The target is a ricin B lectin domain-containing protein from Pseudomonas.

Target sequence: MKKHPLTPDSTTPGQAPEQNSDRGPEDRRGPFRIYTDFDKKFCLGYRDATDCYLKTVTTGSDFFQEWMIEPWGESSCYIICAKSNLYLNGETKSALTPVRVLPDVNSLWRSWTYTEVGDGRLYFTCLKDNKILSLMLATTGAGIGVTTFIRNSSSPIANQKFYVWF

Starting minibinder: PDFSKMTPEEIVAYYRDRGHPITESLVESDQGEELTRWDIELGPDTRYVLYVLYFEDGSPPNMMLQLVN

Backbone model:
């Protein structure tokens, strides 16, 4: 049984529970990379500041591009940088600016759902404002920012799709 | 093209010069900020949507380019 933990009956590898959804740190899964749908050579990360952007995937250990997923609630999780224990946080400084990694603040800004879109792809919704994790340019490359944005249709667009399973 | 090295105006001009239909509109962010929106038609079911937040002090604008298909 796959344990990618998003829907009660749908799990992707690197994924998924059918059990009590209020879980603590001992139920963290990972580390995972969160790859862009455009090109799996790039993934979500950060470096010296809190702003998040695409990084080139490395073969070595780089925990600033590796994330733990900690389930809580029925369909919700935290997404936590494995190295720093900082939380992916959807509160941006202004429109069209990056999401950030921030300390453990009891806020829905650090709470996410992830939803399967098929073929191993996921999208991530911030529970505070229902905006969806989004690549800021419709292309690939290190340094391209990652933000949240509105959902424009019943399905996420290409900028809003990521691969996480491994 | 390398969008990471282009201004919003350069992106629009690039596709306009290639004959793509482009529509400009204004939208409001959920925080009340006014965004310029460009719809750049690439084909029957495919477009880029470019959102731009301009600043009154002339700072470089923020932008987001989506691929919609």
């Amino acid at each position: 049984m796959k344990k990618h933990p998003l829907t009660p009956d749908s799990t992707t590898p690197g994924q998924a529970p059918e059990q009590n959804s209020d879980r603590g740190p001992e139920d963290r899964r990972g580390p995972f990379r969160i790859y862009t749908d455009f090109d799996k050579k790039f993934c979500l990360g950060y470096r010296d500041a809190t702003d998040c952007y695409l990084k080139t995937v490395t073969t070595g250990s780089d925990f600033f591009q590796e994330w733990m997923i900690e389930p809580w609630g029925e369909s919700s999780c935290y997404i936590i940088c494995a190295k720093s224990n900082l939380y992916l946080n959807g509160e941006t400084k202004s429109a069209l600016t990056p999401v950030r990694v921030l300390p453990d603040v009891n806020s829905l800004w650090r709470s996410w759902t992830y939803t399967e879109v098929g073929d191993g792809r996921l999208y991530f919704t911030c529970l505070k404002d229902n905006k969806i994790l989004s690549l800021m340019l419709a292309t690939t490359g290190a340094g391209i920012g990652v933000t949240t944005f509105i959902r424009n249709s019943s399905s996420p667009i290409a900028n809003q799709k990521f691969y996480v399973w491994f | 093209p390398d969008f990471s090295k282009m201004t919003p105006e350069e992106i629009v001009a690039y596709y306009r010069d290639r004959g793509h239909p482009i529509t400009e509109s204004l939208v409001e962010s959920d925080q009340g900020e006014e965004l310029t929106r460009w719809d750049i038609e690439l084909g029957p079911d495919t477009r880029y949507v470019l959102y731009v937040l301009y600043f009154e002090d002339g700072s470089p604008p923020n932008m987001m380019l989506q691929l919609v298909n």

All structures and changes in binding described here are computed predictions, and none comes from experiment.

The first mutant, Q31N/M64I, is predicted to strengthen binding. Position 64, on the binder's fourth strand, faces a hydrophobic patch of the target. Methionine lies against L96, M136, T147 and F149 there, and isoleucine keeps all of these except T147. The binder's Q31, in a loop, only grazes target S94 and A95, and asparagine makes no lasting contact. Elsewhere, binder Q66 picks up a hydrogen bond to the backbone of target I150 and stops packing against N159, while binder E33 largely withdraws from target A95. A stiffer, β-branched side chain suits a strand and may fill the patch at less entropic cost, though the two substitutions cannot be separated. This mutant becomes the template, the design on which further substitutions are made.

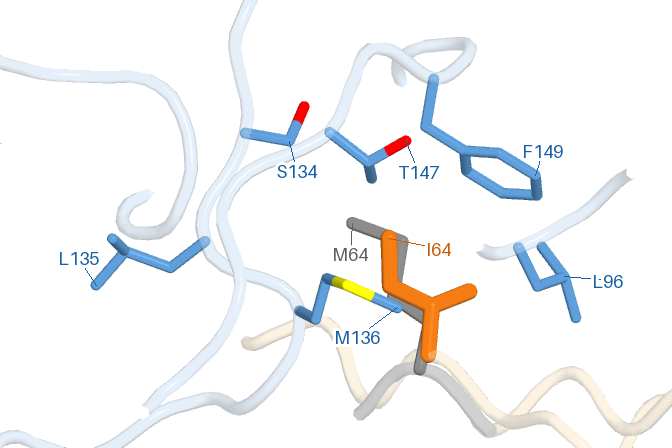
M64I beside target L96, M136, T147 and F149, with the old side chain in gray, the new one in orange and the target's residues in blue. These views use one predicted model apiece and draw its polar contacts as dashes; the discussion ignores those that don't recur across predictions.

With Y51M/I64Y, predicted binding is much weaker. Y51, on the binder's third strand, rests on target F149 and hydrogen-bonds to N152; methionine stays on F149 and reaches L96 but gives up that bond. Tyrosine at 64 touches more of the target than isoleucine does, adding S134, T147 and a hydrogen bond to N159. However, the binder loses the contacts of F3 with target T139, Q66 with I150 and L67 with F38. The ring may be too bulky to let the strand settle, and the missing Y51 hydroxyl may also matter. Neither substitution is kept.

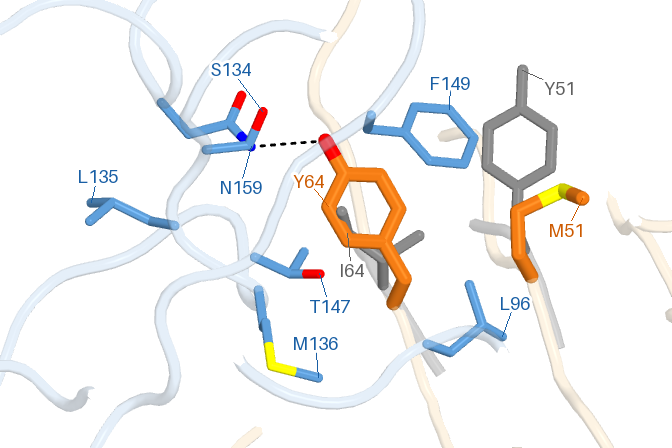
I64Y and Y51M with target L96, S134, M136, T147, F149 and N159.

V52W is computed to be unfavorable. Valine and tryptophan alike only brush target L96 from the third strand, so the larger side chain buys no real interface. Binder L35 does come to rest on L96, which hardly explains a loss. The cost may lie within the binder's own fold, and valine stays.

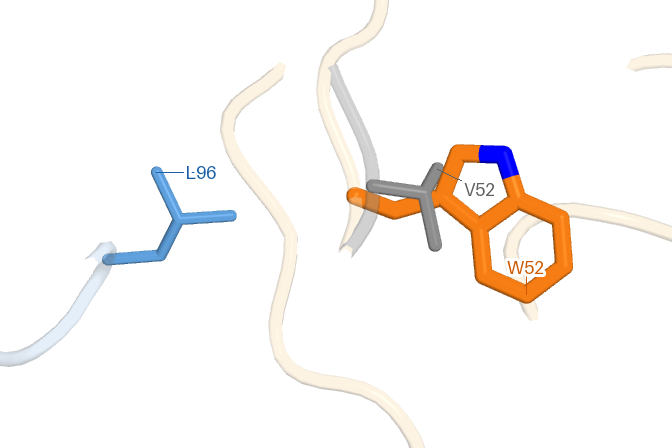
V52W near target L96.

N62K/Q66E leaves predicted binding essentially unchanged. Both positions are on the fourth strand. N62 hydrogen-bonds to the backbone of target A95 and lies against L96, whereas lysine drops the bond and stretches along L96 and T97. Glutamate at 66 keeps the glutamine's contacts with target F149, I157 and N152 and adds packing against N159. It loses the bond to the I150 backbone, as one would expect if that bond needs the amide as a donor. Extra packing may be offsetting the lost hydrogen bonds, and the template stands.

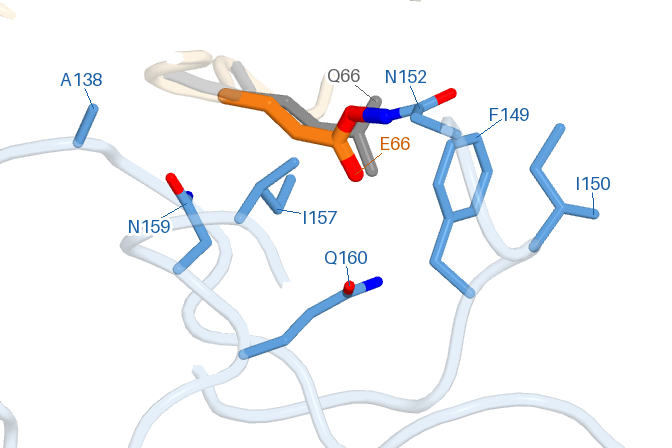
Q66E among target F149, I150, N152, I157 and N159.

I64T/L65D gives a large predicted loss, and the mutant cannot be placed on the target with confidence. In the template, the main chain of L65 hydrogen-bonds to the backbones of target M136 and A138 and also bonds to N159, while its side chain covers L137 and A138. Aspartate would bring a charge to that nonpolar surface and is a poor strand former. Threonine keeps the branching of I64 but is smaller and more polar. Either could undermine the center of the interface, and both are dropped.

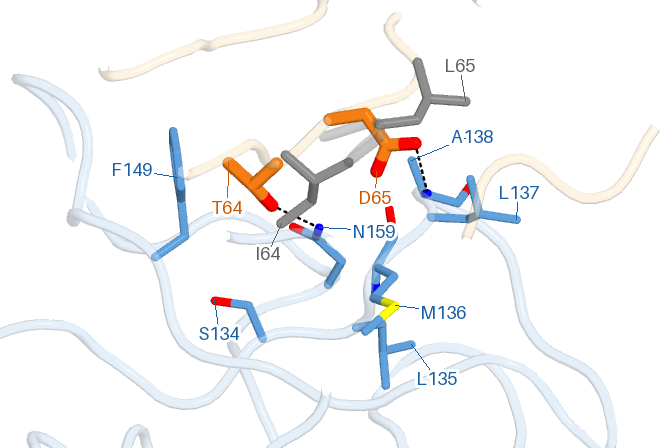
I64T and L65D with target M136, L137, A138, F149 and N159.

M63H/L65Q is also predicted to weaken binding greatly. Position 63 makes only glancing contact with target L96, M136 and L137, as either methionine or histidine. Glutamine at 65 still touches L137 and keeps the main-chain bonds to M136 and N159, but the backbone pairing with A138 gives way to a side-chain hydrogen bond. Binder F3 also comes off target L137 and T139, and binder L67 off F38. Leucine probably helps hold a hydrophobic cluster together around L137, although histidine could be disturbing the binder as well. The template is retained.

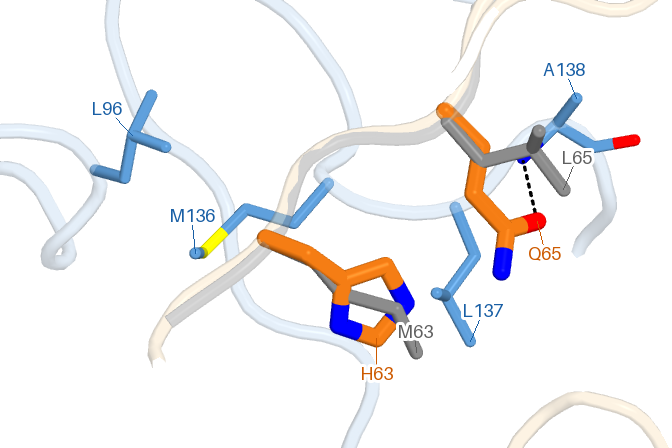
L65Q and M63H beside target L96, M136, L137 and A138.

For N62K/I64A, predicted binding is far weaker, with no reliable bound structure to inspect. Lysine at 62 was tolerated alongside Q66E, so suspicion falls on the alanine. A lone methyl group could not cover target L96, M136 and F149 as isoleucine does, and would likely leave a gap. The mutant is set aside.

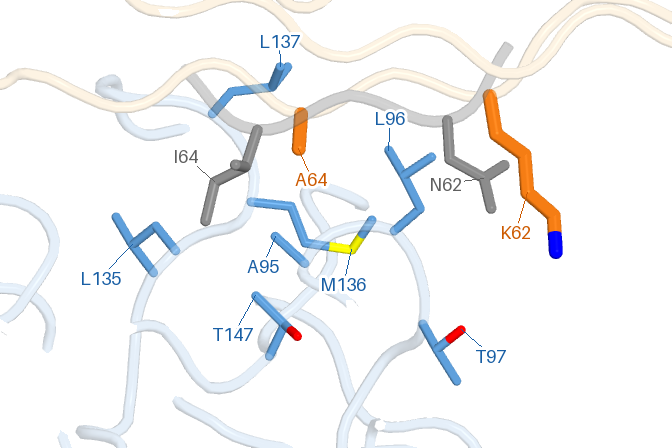
I64A and N62K with target A95, L96, T97 and M136.

N62R/I64A is likewise computed to be strongly unfavorable, and its position on the target is again uncertain. Arginine offers more hydrogen-bond donors than lysine for the target's loop around A95, yet the result is no different. The alanine shared by these two mutants is the simplest explanation, and the template keeps I64.

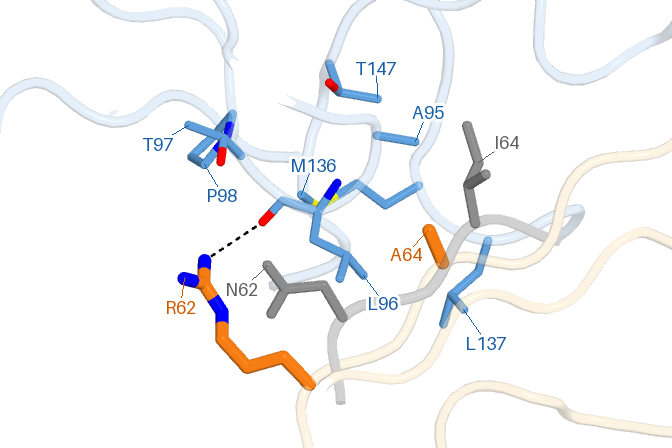
I64A and N62R with target A95, L96, T97 and M136.

R47E/Y51K brings a large predicted loss, without a dependable model of the complex. On the template's third strand, R47 barely reaches target N152, while Y51 both bonds to it and packs against F149. Lysine would replace that aromatic ring with a flexible, charged chain, which seems the likelier problem. The charge reversal at 47 could also unsettle the binder, and neither substitution goes forward.

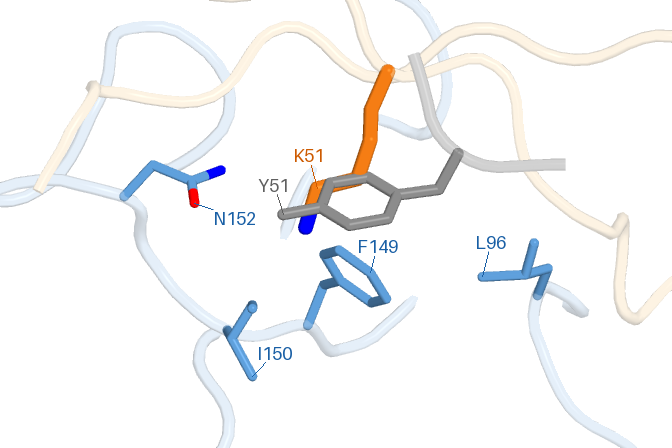
Y51K near target L96, F149 and N152, with the mutant laid onto the template's pose.

Predicted binding is much weaker for E33L/L67M, which also has no trustworthy placement. E33, on the second strand, is only lightly in touch with target A95 in the template. L67 is more engaged, lying against target F38 and A158 while its backbone bonds to N159. Methionine could in principle do much the same, so these contacts do not account for the size of the loss. Both original residues remain.

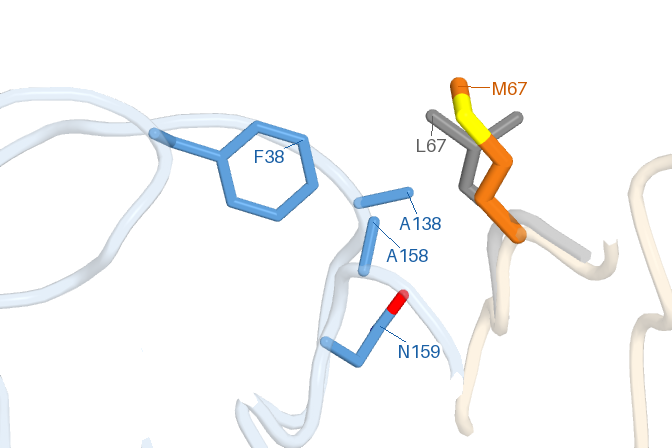
L67M near target F38, A158 and N159, with the mutant laid onto the template's pose.

R47P/L53V is predicted to weaken binding sharply, and here too the complex is poorly defined. Both residues are peripheral in the template, with R47 skimming target N152 and L53 skimming A95 and L96. Proline removes a backbone NH and restricts the main chain, so it may distort the third strand, which carries Y51. Shortening L53 could contribute too. The template is unchanged.

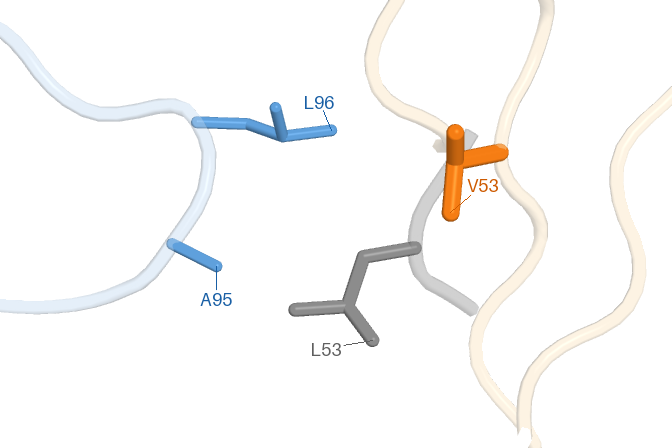
L53V near target A95 and L96, with the mutant laid onto the template's pose.

F3Y/S4R gives a predicted gain. In the binder's N-terminal loop, tyrosine sits on target L137 and T139 just as phenylalanine does. The visible difference is at position 4, where serine scarcely reaches L137, but arginine lies along L137 and I144 and hydrogen-bonds to the backbone of A142. Its long aliphatic stem suits the nonpolar surface, and its tip can reach a carbonyl. Farther away, binder R37 gains a hydrogen bond to target N152 and binder L35 meets F149, while L65 eases off A138. The contacts point to arginine, though it is not tested alone. This mutant is the new template.

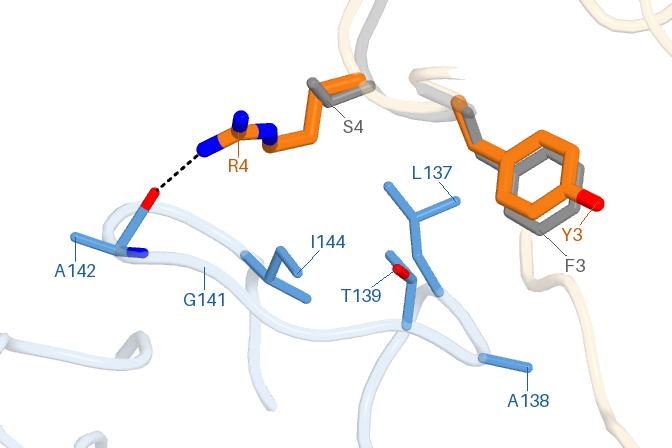
F3Y and S4R with target L137, T139, A142 and I144.

L67W makes little difference to predicted binding. Tryptophan takes over the leucine's packing against target F38 and A158, and the backbone bond to N159 survives. Binder L65 regains A138, while binder L35 and D30 lose packing against target F149 and K131, respectively. There appears to be room for a large ring here but no reward for it, so leucine stays.

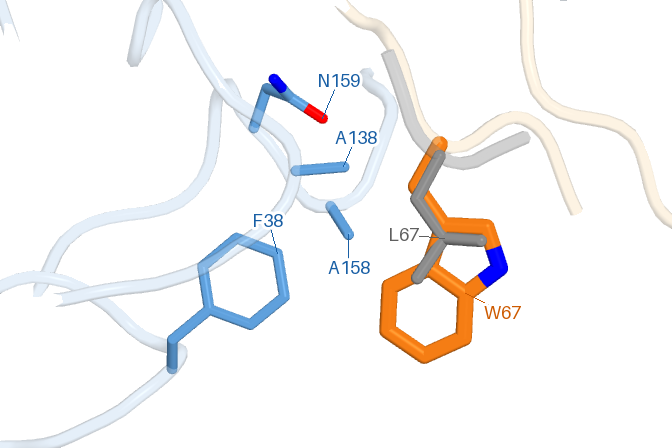
L67W beside target F38, A158 and N159.

N62R, this time alone, is computed to be favorable. Arginine preserves the asparagine's hydrogen bond to the backbone of target A95 and its packing on L96, then adds a bond to S94 and contact with T97. Binder E33 also moves onto S94 and hydrogen-bonds to it. The guanidinium group seems to provide both reach and hydrogen bonding, where lysine supplied only the reach. This result further implicates the alanine in the predicted loss for N62R/I64A. R62 joins the template.

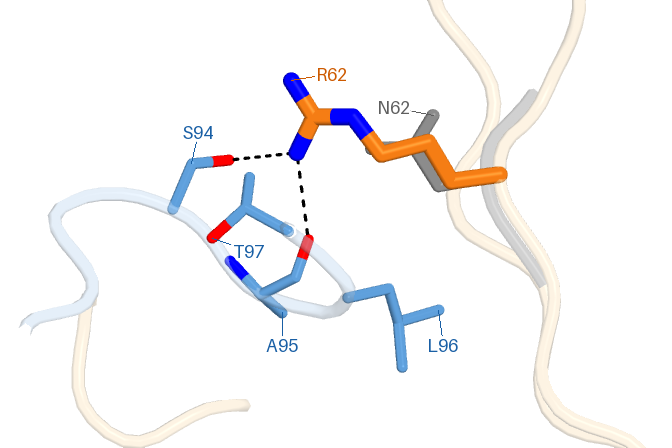
N62R along target S94, A95, L96 and T97.

With I64L, predicted binding is about the same. Leucine covers target L96, M136 and F149 as isoleucine does, and neighboring binder M63 settles against target L137. This suggests that a compact aliphatic side chain of this size matters more than β-branching itself. The template keeps isoleucine.

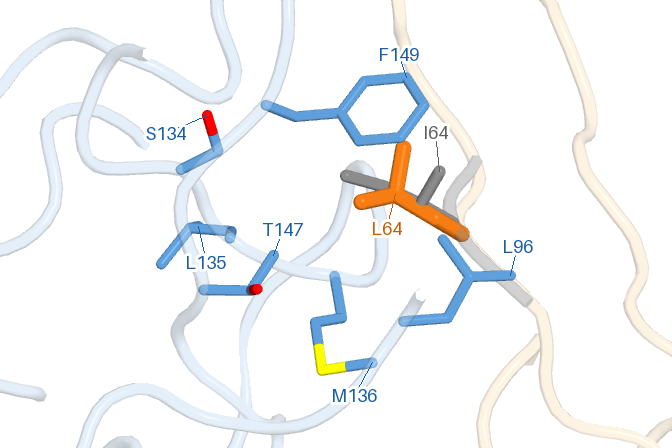
I64L against target L96, M136 and F149.

D30R is predicted to weaken binding. In a binder loop, D30 forms a salt bridge with target K131 while sitting close to the like-charged D129. Arginine might have paired with D129, but it finds no stable partner and the salt bridge is gone. Binder E33 also loses its bonds to target S94 and A95, and new packing by binder L53 and L65 evidently does not compensate. The attraction to K131 seems to outweigh the nearby repulsion, and aspartate is retained.

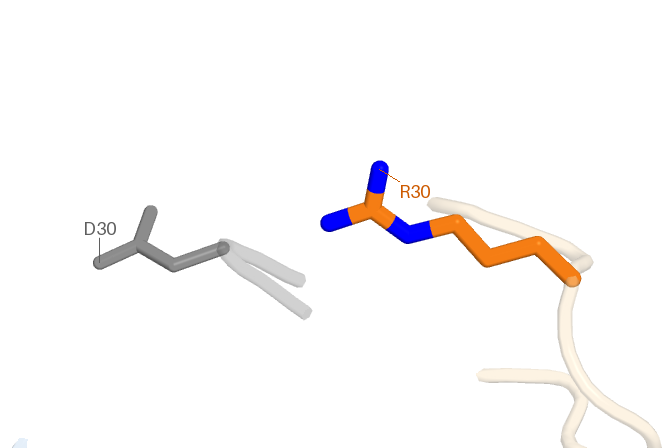
D30R, with the template laid onto the mutant's pose and no target residue close enough to be drawn.

I64M/V68L produces a predicted loss. Methionine again extends to target T147, and leucine at 68, farther along the fourth strand, rests on I157 as valine does. Binder R37 loses its hydrogen bond to target N152, and binder Y48 leaves A138. The result agrees with the first mutant in favoring isoleucine over methionine, but V68L may share the responsibility. Neither is kept.

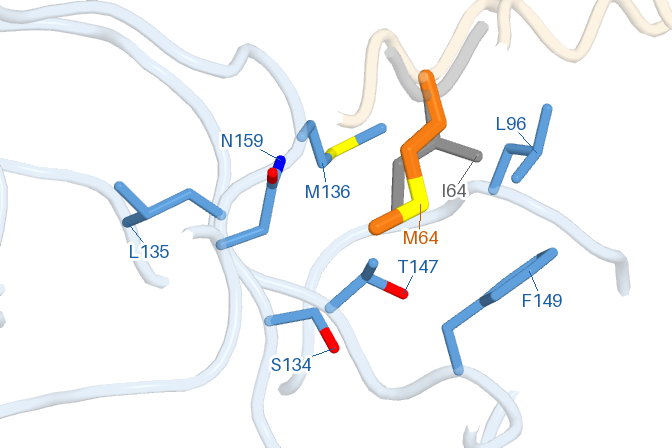
I64M with target L96, M136, T147 and F149.

The best design is therefore the template carrying F3Y/S4R/Q31N/N62R/M64I. Its predicted binding is much stronger than that of the starting minibinder, and its interface is modelled with confidence.

Final sequence: PDYRKMTPEEIVAYYRDRGHPITESLVESDNGEELTRWDIELGPDTRYVLYVLYFEDGSPPRMILQLVN

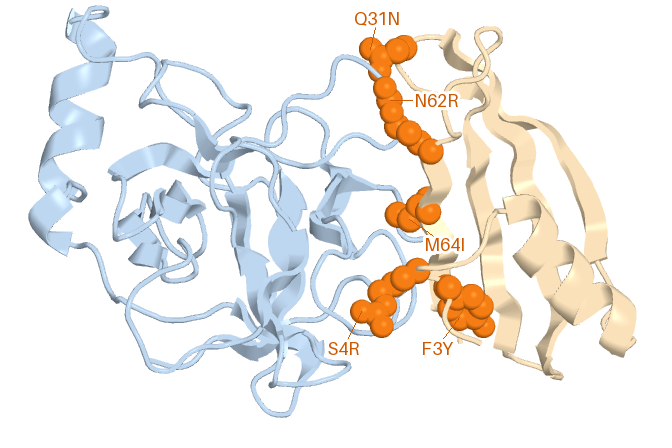
The whole final complex, with the target in pale blue, the binder in pale orange and the side chains that differ from the start as orange spheres.

Against this target, the predictions favor a binder strand whose main chain bonds to target M136, A138 and N159 through positions 65 and 67, with nonpolar side chains on both faces. Binder position 64 does best with isoleucine or leucine against target L96, M136 and F149, and position 65 with leucine over L137. Position 67 accepts leucine or tryptophan beside target A158, and valine at 68 covers I157. Binder Y51 and Q66 suit the surface around target F149 and N152, where each combines packing with hydrogen bonding.

At the edges, the predictions favor long side chains that pack as well as offer a polar tip: arginine at 62 along target S94 to T97, and arginine at 4 over L137 and I144, next to an aromatic residue at 3. They also favor an acidic residue at 30, facing target K131. They argue against tryptophan at 52 and a positive charge at 30. With less certainty, since these come from paired substitutions, they also disfavor small, polar or aromatic residues at 64, polar residues at 65, loss of the tyrosine at 51 and proline in the third strand.